# Nanobody variants against a predicted transcriptional regulator from Bacillota

The target is a predicted transcriptional regulator from Bacillota, or possibly one domain of it.

Target sequence: MKLIELSEVEILIMKSIWKLGDGITVYEIIDYLDQVYDRKYTRSTVKTYITKLKKKGFVDTQVKGNYSYITAKITEEMYREEQMELMKDFWHDGSMKELVQTLTHTISKEEKEELKDLINDLDD

Starting nanobody, numbered sequentially along the chain: QLQLVESGGGLVQAGGSLRLSCTASGSMAVAGWFRQGPGKEREFVAVIQIFLMETYYVDSVKGRFTISRDNAKNTLYLQMNSLKSEDTAVYYCAALSTSDTGRTYWGKGTRVTVSS

Predicted starting complex, target first:
């Protein structure tokens, strides 16, 4: 199976969109990248990355008036679940007990419930 | 096929530091370090989930070891500080390739010996 790769900047943009919510503008993304990640980008640069993300199926864009509005097609929960599924495959040959203990100490209660389902799949 | 080559192992006194490197022949989605001490089973040490930008450690090394990578060089690192005799082991790099996520690839290992 071939994994869709995101660049570091694409990951940070997606994290910004997920935090700010659907229907945000490019200006809000630019401000968030600057304030939260100390990354100063031009509008042109951010639009280029959004175009790449749209092509990869991660976002949609709509123009209303003079502004572009961004909507995530892949939710943070969907993305995290897919990436955490890779962790399950990675640890197949490792010590599952220590991995489970490590994850349960470092993740949220909601993530612990999802992990319990994955653990049940692994035990069989 | 992803090939992984570890380096940086050696003999170090307790309390010292070493930095292990693992150079990969291609892009990685998940990468980490395992170790096998004398007479012990192989155990998890540290992992980075590359696309989440998240790292995880076994409790016994937390605060002392740091996993990181250099994207430009396809190189994974393990910075090991405050080494203890219990850290003596062969350290293995392991990774999932972005082009073949169904298989974990392993290096041949690099030996770390911590003298008391």
């Amino acid at each position: 199976m071939k994994l869709i790769e995101l660049s570091e900047v694409e990951i940070l943009i997606m994290k910004s969109i997920w935090k700010l919510g659907d229907g945000i503008t490019v200006y809000e993304i630019i401000d968030y990248l600057d304030q939260v990640y100390d990354r100063k980008y031009t509008r042109s640069t951010v639009k280029t990355y959004i175009t790449k993300l749209k092509k990869k199926g991660f976002v949609d864009t709509q123009v209303k008036g003079n502004y572009s509005y961004i909507t995530a097609k892949i939710t943070e929960e969907m993305y995290r679940e897919e990436q955490m599924e890779l962790m399950k495959d990675f640890w197949h040959d490792g010590s599952m007990k220590e991995l489970v203990q490590t994850l349960t100490h470092t993740i949220s209660k909601e993530e612990k419930e999802e992990l319990k389902d994955l653990i049940n799949d692994l035990d069989d | 096929q992803l090939q992984l080559v570890e380096s940086g192992g050696g003999l170090v006194q307790a309390g010292g530091s070493l930095r292990l490197s693992c150079t990969a022949s291609g892009s990685m989605a998940v990468a980490g370090w395992f170790r096998q001490g004398p007479g012990k089973e192989r155990e998890f040490v540290a992992v980075i989930q590359i696309f989440l930008m998240e790292t995880y450690y076994v409790d016994s090394v937390k605060g002392r070891f740091t996993i990181s990578r250099d994207n430009a060089k396809n190189t994974l690192y393990l910075q090991m500080n405050s080494l203890k005799s219990e850290d003596t082991a062969v350290y293995y790099c392991a990774a999932l390739s972005t082009s073949d996520t169904g298989r974990t690839y392993w290096g041949k290992g690099t030996r770390v010996t911590v003298s008391s």

Every structure and binding outcome here is computed, not measured.

## E54V

Binder Glu54, in the CDR2 loop, forms a salt bridge with target Arg80. In the E54V variant, the predicted interaction is greatly weakened. No reliable complex emerges, but losing the charge that pairs with Arg80 is a likely cause.

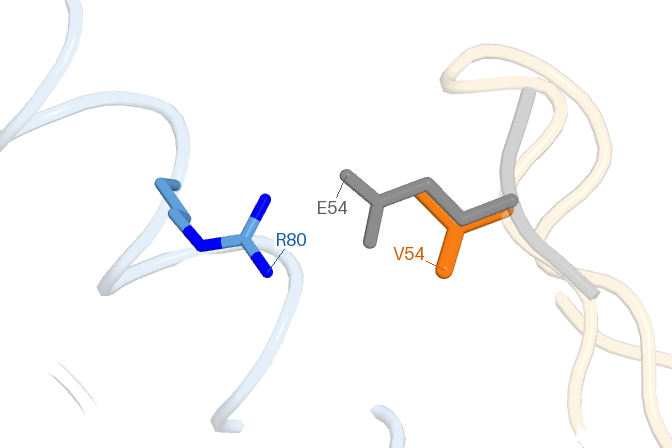
E54V laid onto the earlier design's pose near target Arg80, with the old side chain gray, the new one orange and the target blue. Here and below, any dashes link polar atoms that lie close in one sampled model; the discussion ignores those that don't recur across predictions.

## V47K

Binder Val47, just before CDR2, rests against target Met87 and Phe90. V47K is predicted to give a much worse binder. Its placement is uncertain, and this nonpolar patch probably cannot accommodate a long, charged side chain.

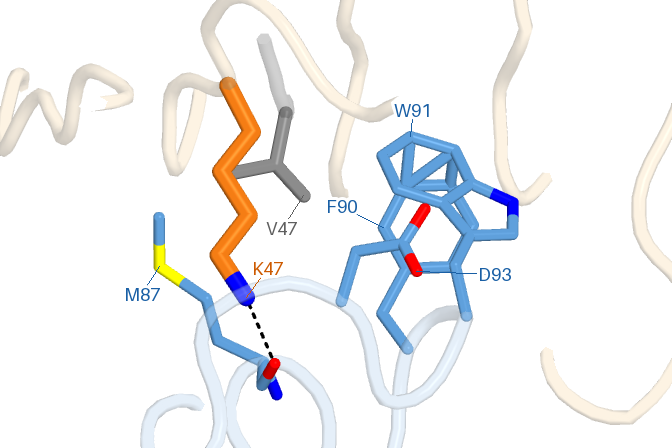
V47K with target Met87, Phe90, Trp91 and Asp93.

## L52Y

Binder Leu52, in CDR2, nestles among Tyr79, Arg80, Gln83 and Met84 on a target helix. The prediction flags L52Y for a large affinity loss. No dependable pose results; the site may be too tight for a tyrosine ring.

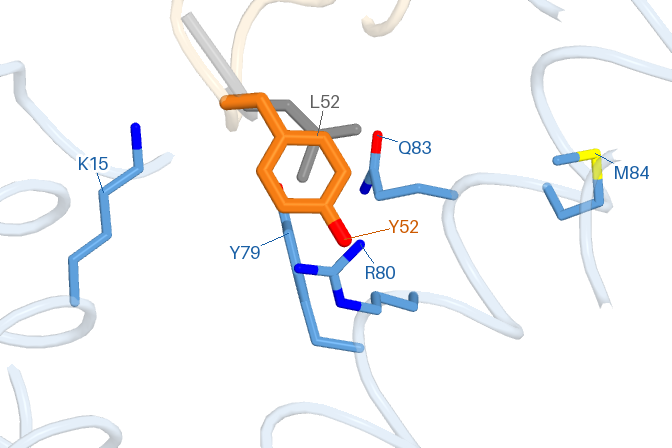
L52Y with target Lys15, Tyr79, Arg80, Gln83 and Met84.

## V47T, T98R and S99V

Binder Val47 touches target Met87 and Phe90. In CDR3, Thr98 hydrogen-bonds to target Glu5, while Ser99 has no steady partner. According to the prediction, these replacements make the binder worse at holding the target. The new contacts are unresolved. Added polarity at position 47 or added charge at 98 could contribute, but the effects cannot be separated.

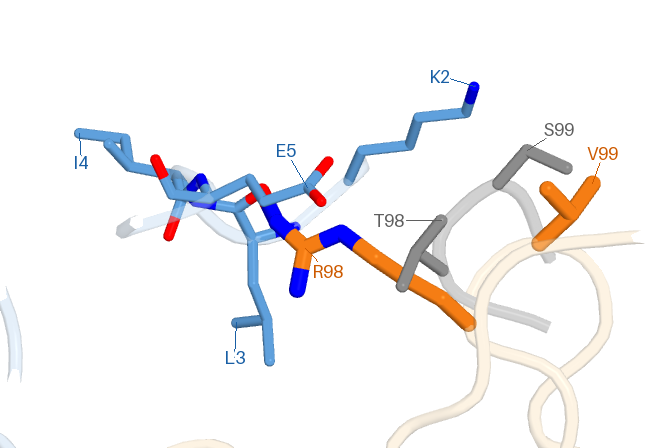
T98R and S99V with target Lys2, Leu3, Ile4 and Glu5.

## S27K, F51V and Y56I

Binder Ser27, in CDR1, grazes target Glu5. Phe51, in CDR2, contacts target Leu3, Glu5, Ile11 and Gln83, and binder Tyr56 covers target Met87 and Leu103. With these replacements, predicted binding moves sharply downward. The complex is too uncertain to interpret, and no single replacement can be blamed.

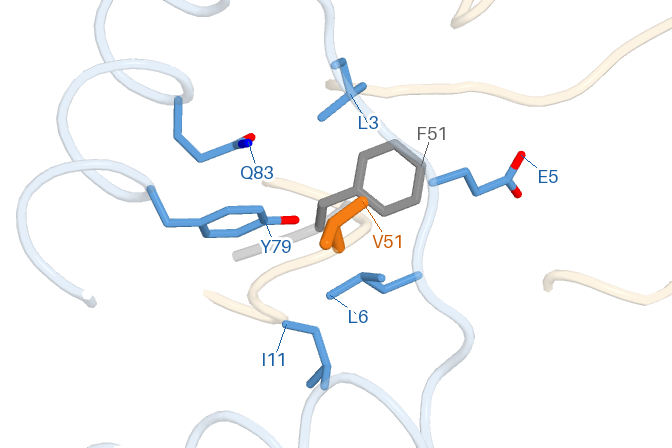
F51V with target Leu3, Glu5, Leu6, Ile11, Tyr79 and Gln83.

## G32M

Binder Gly32, at the end of CDR1, only just reaches target Phe90. In the G32M variant, the modelled interaction is weakened. No trustworthy pose is available, though methionine may crowd the space around Phe90.

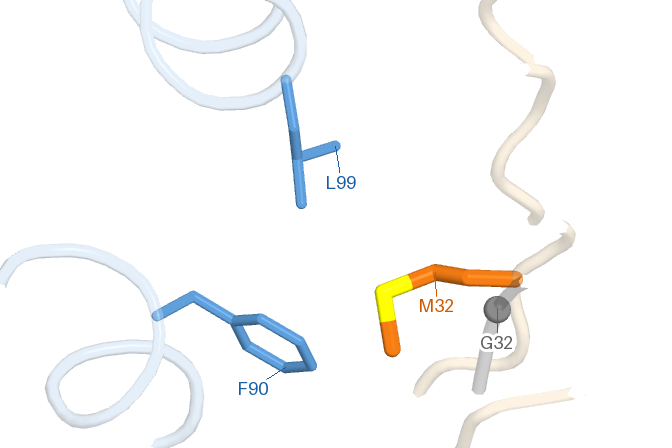
G32M with target Phe90 and Leu99.

## M53L, L96I and T104V

The template, meaning the best design so far, is still the starting sequence. Its CDR2 residue Met53 touches target Glu8, Ile11 and Leu12. In CDR3, Leu96 meets target Leu86, Asp89 and Phe90, and Thr104 also meets Phe90. This variant is predicted to be a better binder and becomes the template.

Leu53 keeps the same partners, Ile96 lets go of Asp89, and Val104 adds target Asp89 and Asp93. Elsewhere, binder Phe51 gains target Leu6 and binder Val47 loses Phe90. Exchanging a hydroxyl for a methyl beside Phe90 may help, but the gain belongs to the combination.

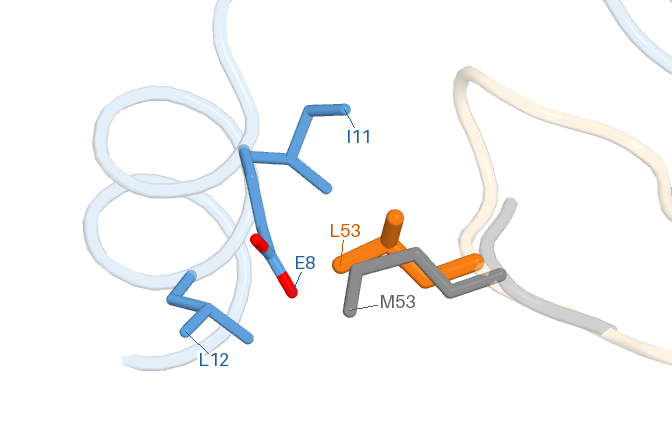
M53L with target Glu8, Ile11 and Leu12.

## T98N

Binder Thr98 now touches target Leu3 as well as hydrogen-bonding to Glu5. T98N is flagged for a predicted affinity loss. Asn98 keeps the hydrogen bond but leaves Leu3, while binder Phe34 and Phe51 lose target Phe90 and Leu6, respectively. Nonpolar contact with Leu3 seems to matter more than the bond to Glu5.

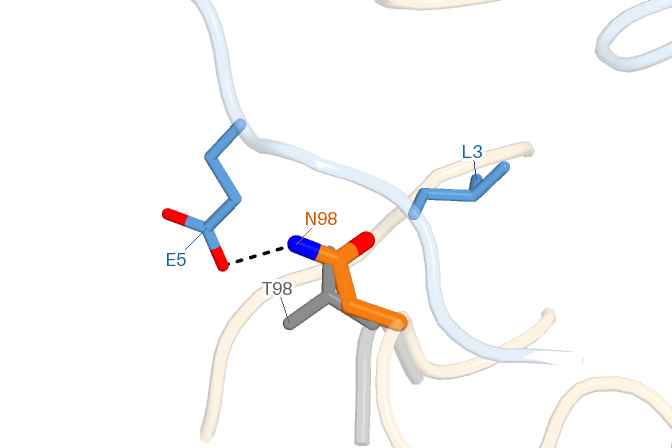
T98N with target Leu3 and Glu5.

## F51G

Binder Phe51 lies against target Leu3, Glu5, Leu6, Ile11 and Gln83, and its backbone hydrogen-bonds to Tyr79. According to the prediction, F51G makes the binder better at holding the target, and it joins the template.

Gly51 retains only the backbone bond, and binder Ser27 gains a hydrogen bond to target Glu5. The contacts do not readily explain a gain after so much packing is removed. Glycine may relax the loop or let neighbouring loops settle closer.

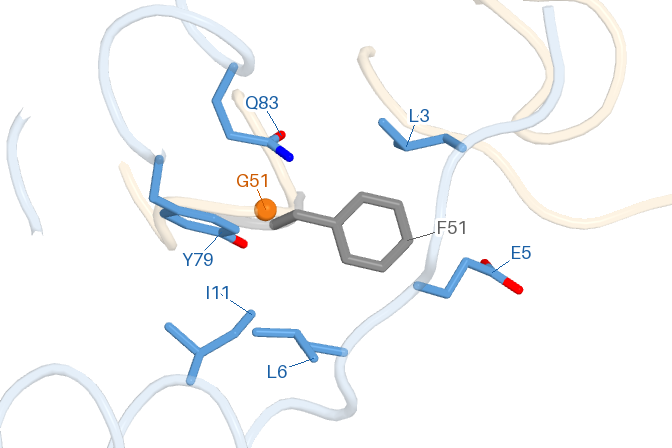
F51G with target Leu3, Glu5, Leu6, Ile11, Tyr79 and Gln83.

## V104R

In this template, binder Val104 touches only target Phe90. With V104R, predicted binding moves in no clear direction, so valine stays. Arg104 forms a salt bridge with target Asp93, bonds to the Phe90 backbone and reaches His92. The cost of desolvating arginine, or contacts lost elsewhere with target Met84, Met96 and Leu99, may offset these additions.

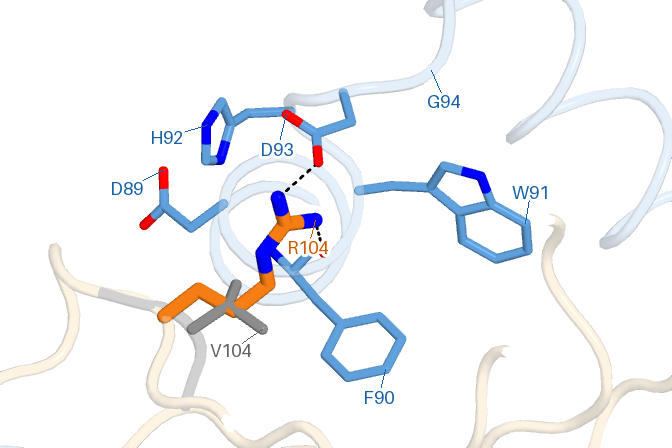
V104R with target Phe90, His92, Asp93 and their neighbours.

## T98V

Binder Thr98 contacts target Leu3 and Glu5 and shares a backbone hydrogen bond with Leu3. In the T98V variant, the computed interaction is roughly preserved, and the template is unchanged. Val98 keeps only the packing against Leu3, and binder Ser27 loses its bond to Glu5. This again suggests that the nonpolar contact is the useful one.

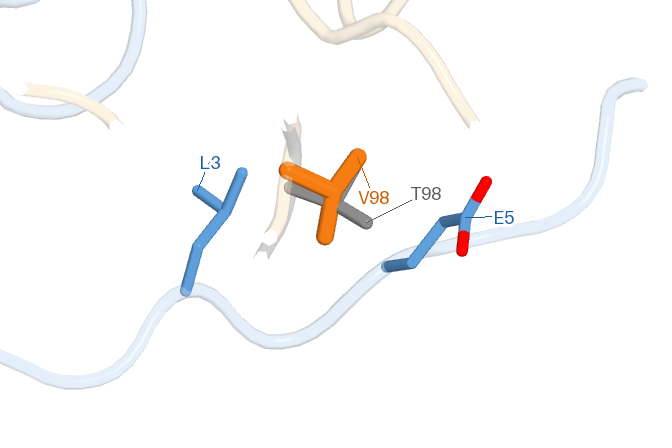
T98V with target Leu3 and Glu5.

## L52P

Binder Leu52 sits among target Tyr79, Arg80, Gln83 and Met84, with its backbone bonded to Lys15. L52P is expected to give a far worse binder. Pro52 keeps the Lys15 bond but misses Arg80 and Met84. Binder Gln49 and Gly51 also lose hydrogen bonds to Gln83 and Tyr79, respectively. Proline probably underfills the site and distorts the loop.

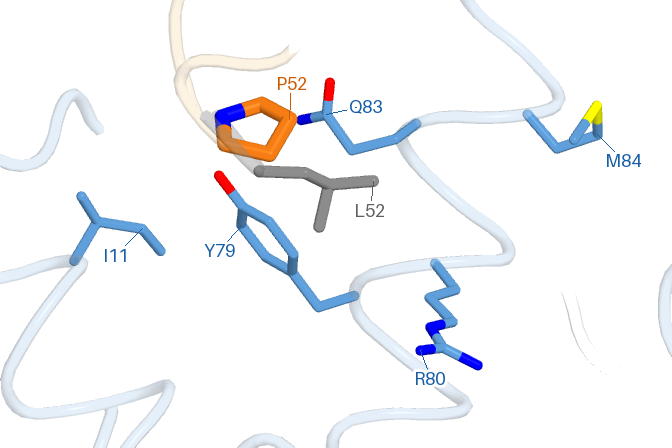
L52P with target Ile11, Tyr79, Arg80, Gln83 and Met84.

## I96L, T98M and T101V

In CDR3, Ile96 touches target Phe90, and Thr98 touches target Leu3 and Glu5. Binder Thr101 hydrogen-bonds to the target's Met1 backbone and leans on Leu86. The prediction flags this set as about neutral for affinity, and it is not carried forward.

Leu96 adds Leu86 and Asp89, Met98 keeps its neighbours without the backbone bond to Leu3, and Val101 makes only glancing contact. Broader packing may compensate for the lost hydrogen bonds.

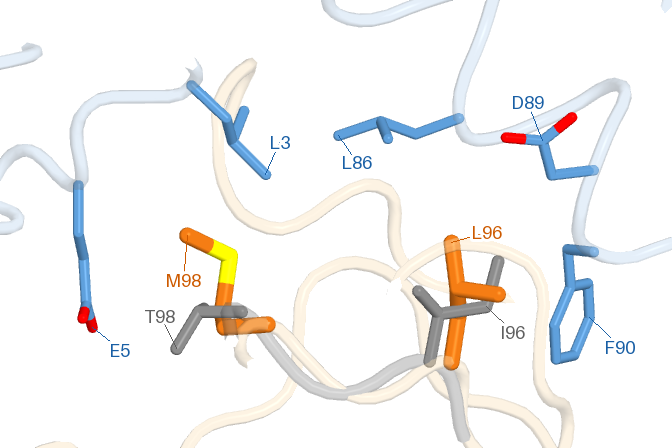
T98M and I96L with target Leu3, Glu5, Leu86, Asp89 and Phe90.

## E54T, Y56E and I96D

Binder Glu54 pairs with target Arg80, Tyr56 spans target Met87, Thr102, Leu103 and Thr106, and Ile96 meets target Phe90. According to the prediction, these replacements make the binder much worse at holding the target.

Thr54 has no stable contact, Glu56 hydrogen-bonds to Thr106 but leaves Met87, and Asp96 lies near the like-charged target Asp89. The broken salt bridge, reduced nonpolar cover and repulsion could all contribute.

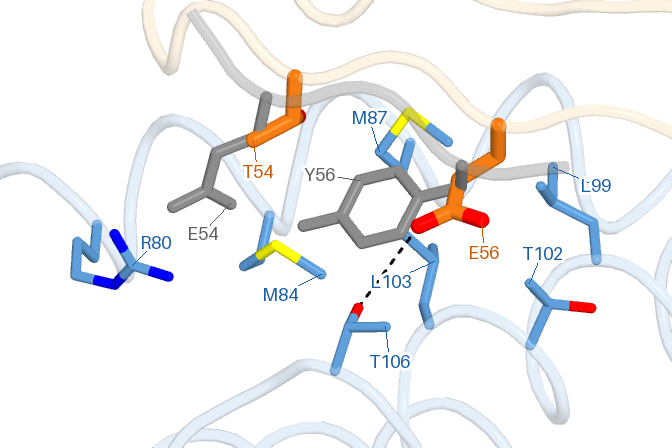
Y56E and E54T with target residues including Arg80, Met87, Thr102, Leu103 and Thr106.

## Q49L

Binder Gln49, in CDR2, hydrogen-bonds to the side chain and backbone of target Gln83 and touches Met87. With Q49L, predicted binding stays about level, and the template keeps glutamine. Leu49 contacts only Met87. The lost bonds may bring little net benefit, since water can also satisfy those groups.

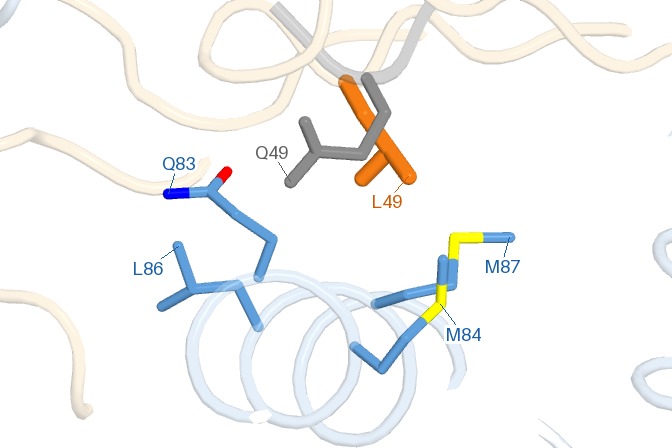
Q49L with target Gln83, Met84, Leu86 and Met87.

## S99R

Binder Ser99 brushes target Met1 and Lys2. In the S99R variant, the modelled interaction is essentially preserved, and serine stays. Arg99 is just as loosely engaged, probably because this position faces mostly solvent.

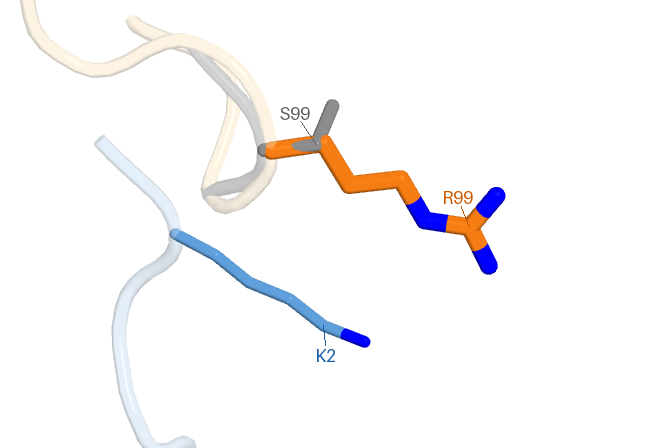
S99R with target Lys2.

## L52H, Y56W and T98H

Binder Leu52 fills the site between target Tyr79 and Met84, Tyr56 stretches from target Met87 to Thr106, and Thr98 adjoins target Leu3 and Glu5. This variant is predicted to be a much worse binder.

His52 loses Arg80 and Met84, Trp56 loses Met87 and Thr106, and His98 keeps threonine's contacts. Binder Glu54 also loses its salt bridge, and Gln49 a bond to target Gln83. A poor fit at position 52 would agree with L52Y and L52P, although it is not isolated here.

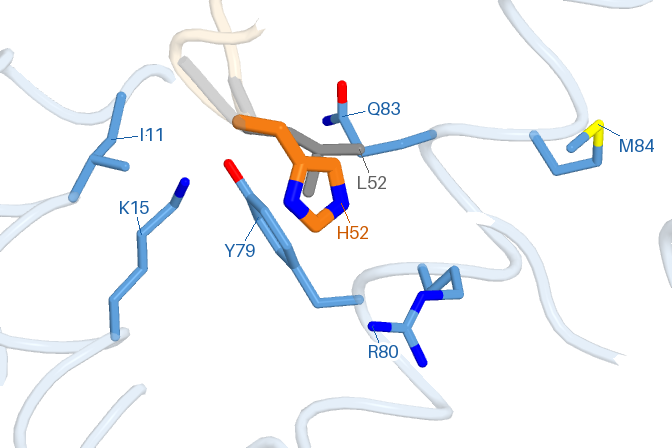
L52H with target Ile11, Lys15, Tyr79, Arg80, Gln83 and Met84.

## Q49L, S99R and T101P

Binder Gln49 bonds to target Gln83, Ser99 skims the target's N-terminus, and Thr101 holds target Met1 and Leu86. The combination is flagged for a predicted affinity loss.

Leu49 touches target Met84 and Met87, Arg99 has no steady partner, and Pro101 meets target Leu3. The bonds to Met1 disappear, as does binder Thr98's backbone bond to Leu3. Q49L and S99R are each about neutral alone, so suspicion falls on proline constraining CDR3, though a joint effect remains possible.

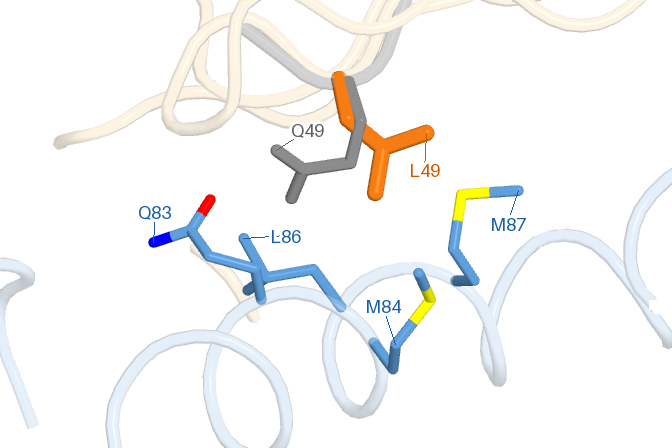
Q49L with target Gln83, Met84, Leu86 and Met87.

## The final template: F51G, M53L, L96I and T104V

The best design of the series carries these four replacements. It is predicted to bind far better than the start, with moderate confidence in the modelled interface.

Final sequence: QLQLVESGGGLVQAGGSLRLSCTASGSMAVAGWFRQGPGKEREFVAVIQIGLLETYYVDSVKGRFTISRDNAKNTLYLQMNSLKSEDTAVYYCAAISTSDTGRVYWGKGTRVTVSS

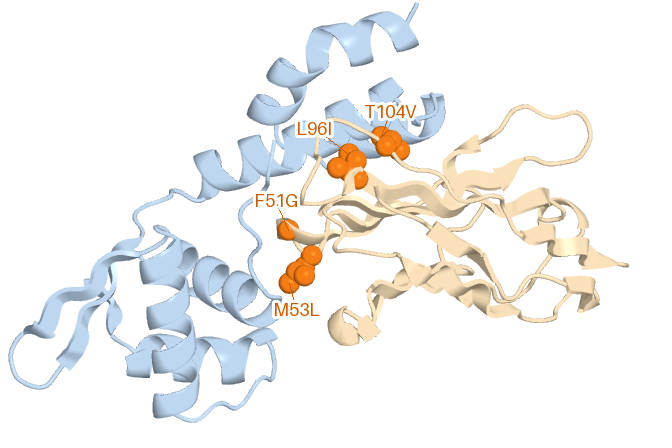
The whole final complex, with the target pale blue, the binder pale orange and the side chains that differ from the start as orange spheres.

## What this target wants from a binder

The predictions favor nonpolar cover over target Met87 and Phe90, supplied by binder Val30, Phe34, Val47, Tyr56, Ala94, Ile96 and Val104. In CDR2 they favor glycine at 51, leucine at 52 and glutamate at 54 opposite target Arg80. Binder Leu53, against target Ile11 and Leu12, is supported only together with Ile96 and Val104.

There is more freedom at binder positions 49, 99 and 104, where leucine, arginine and arginine, respectively, are each tolerated. Position 98 appears to suit side chains that keep nonpolar contact with target Leu3, such as threonine or valine.

The predictions disfavor lysine at 47, methionine at 32, aromatic rings or proline at 52, loss of the acid at 54 and asparagine at 98. Replacing Tyr56, or placing aspartate at 96 or proline at 101, also looks risky, although that evidence comes only from combined replacements.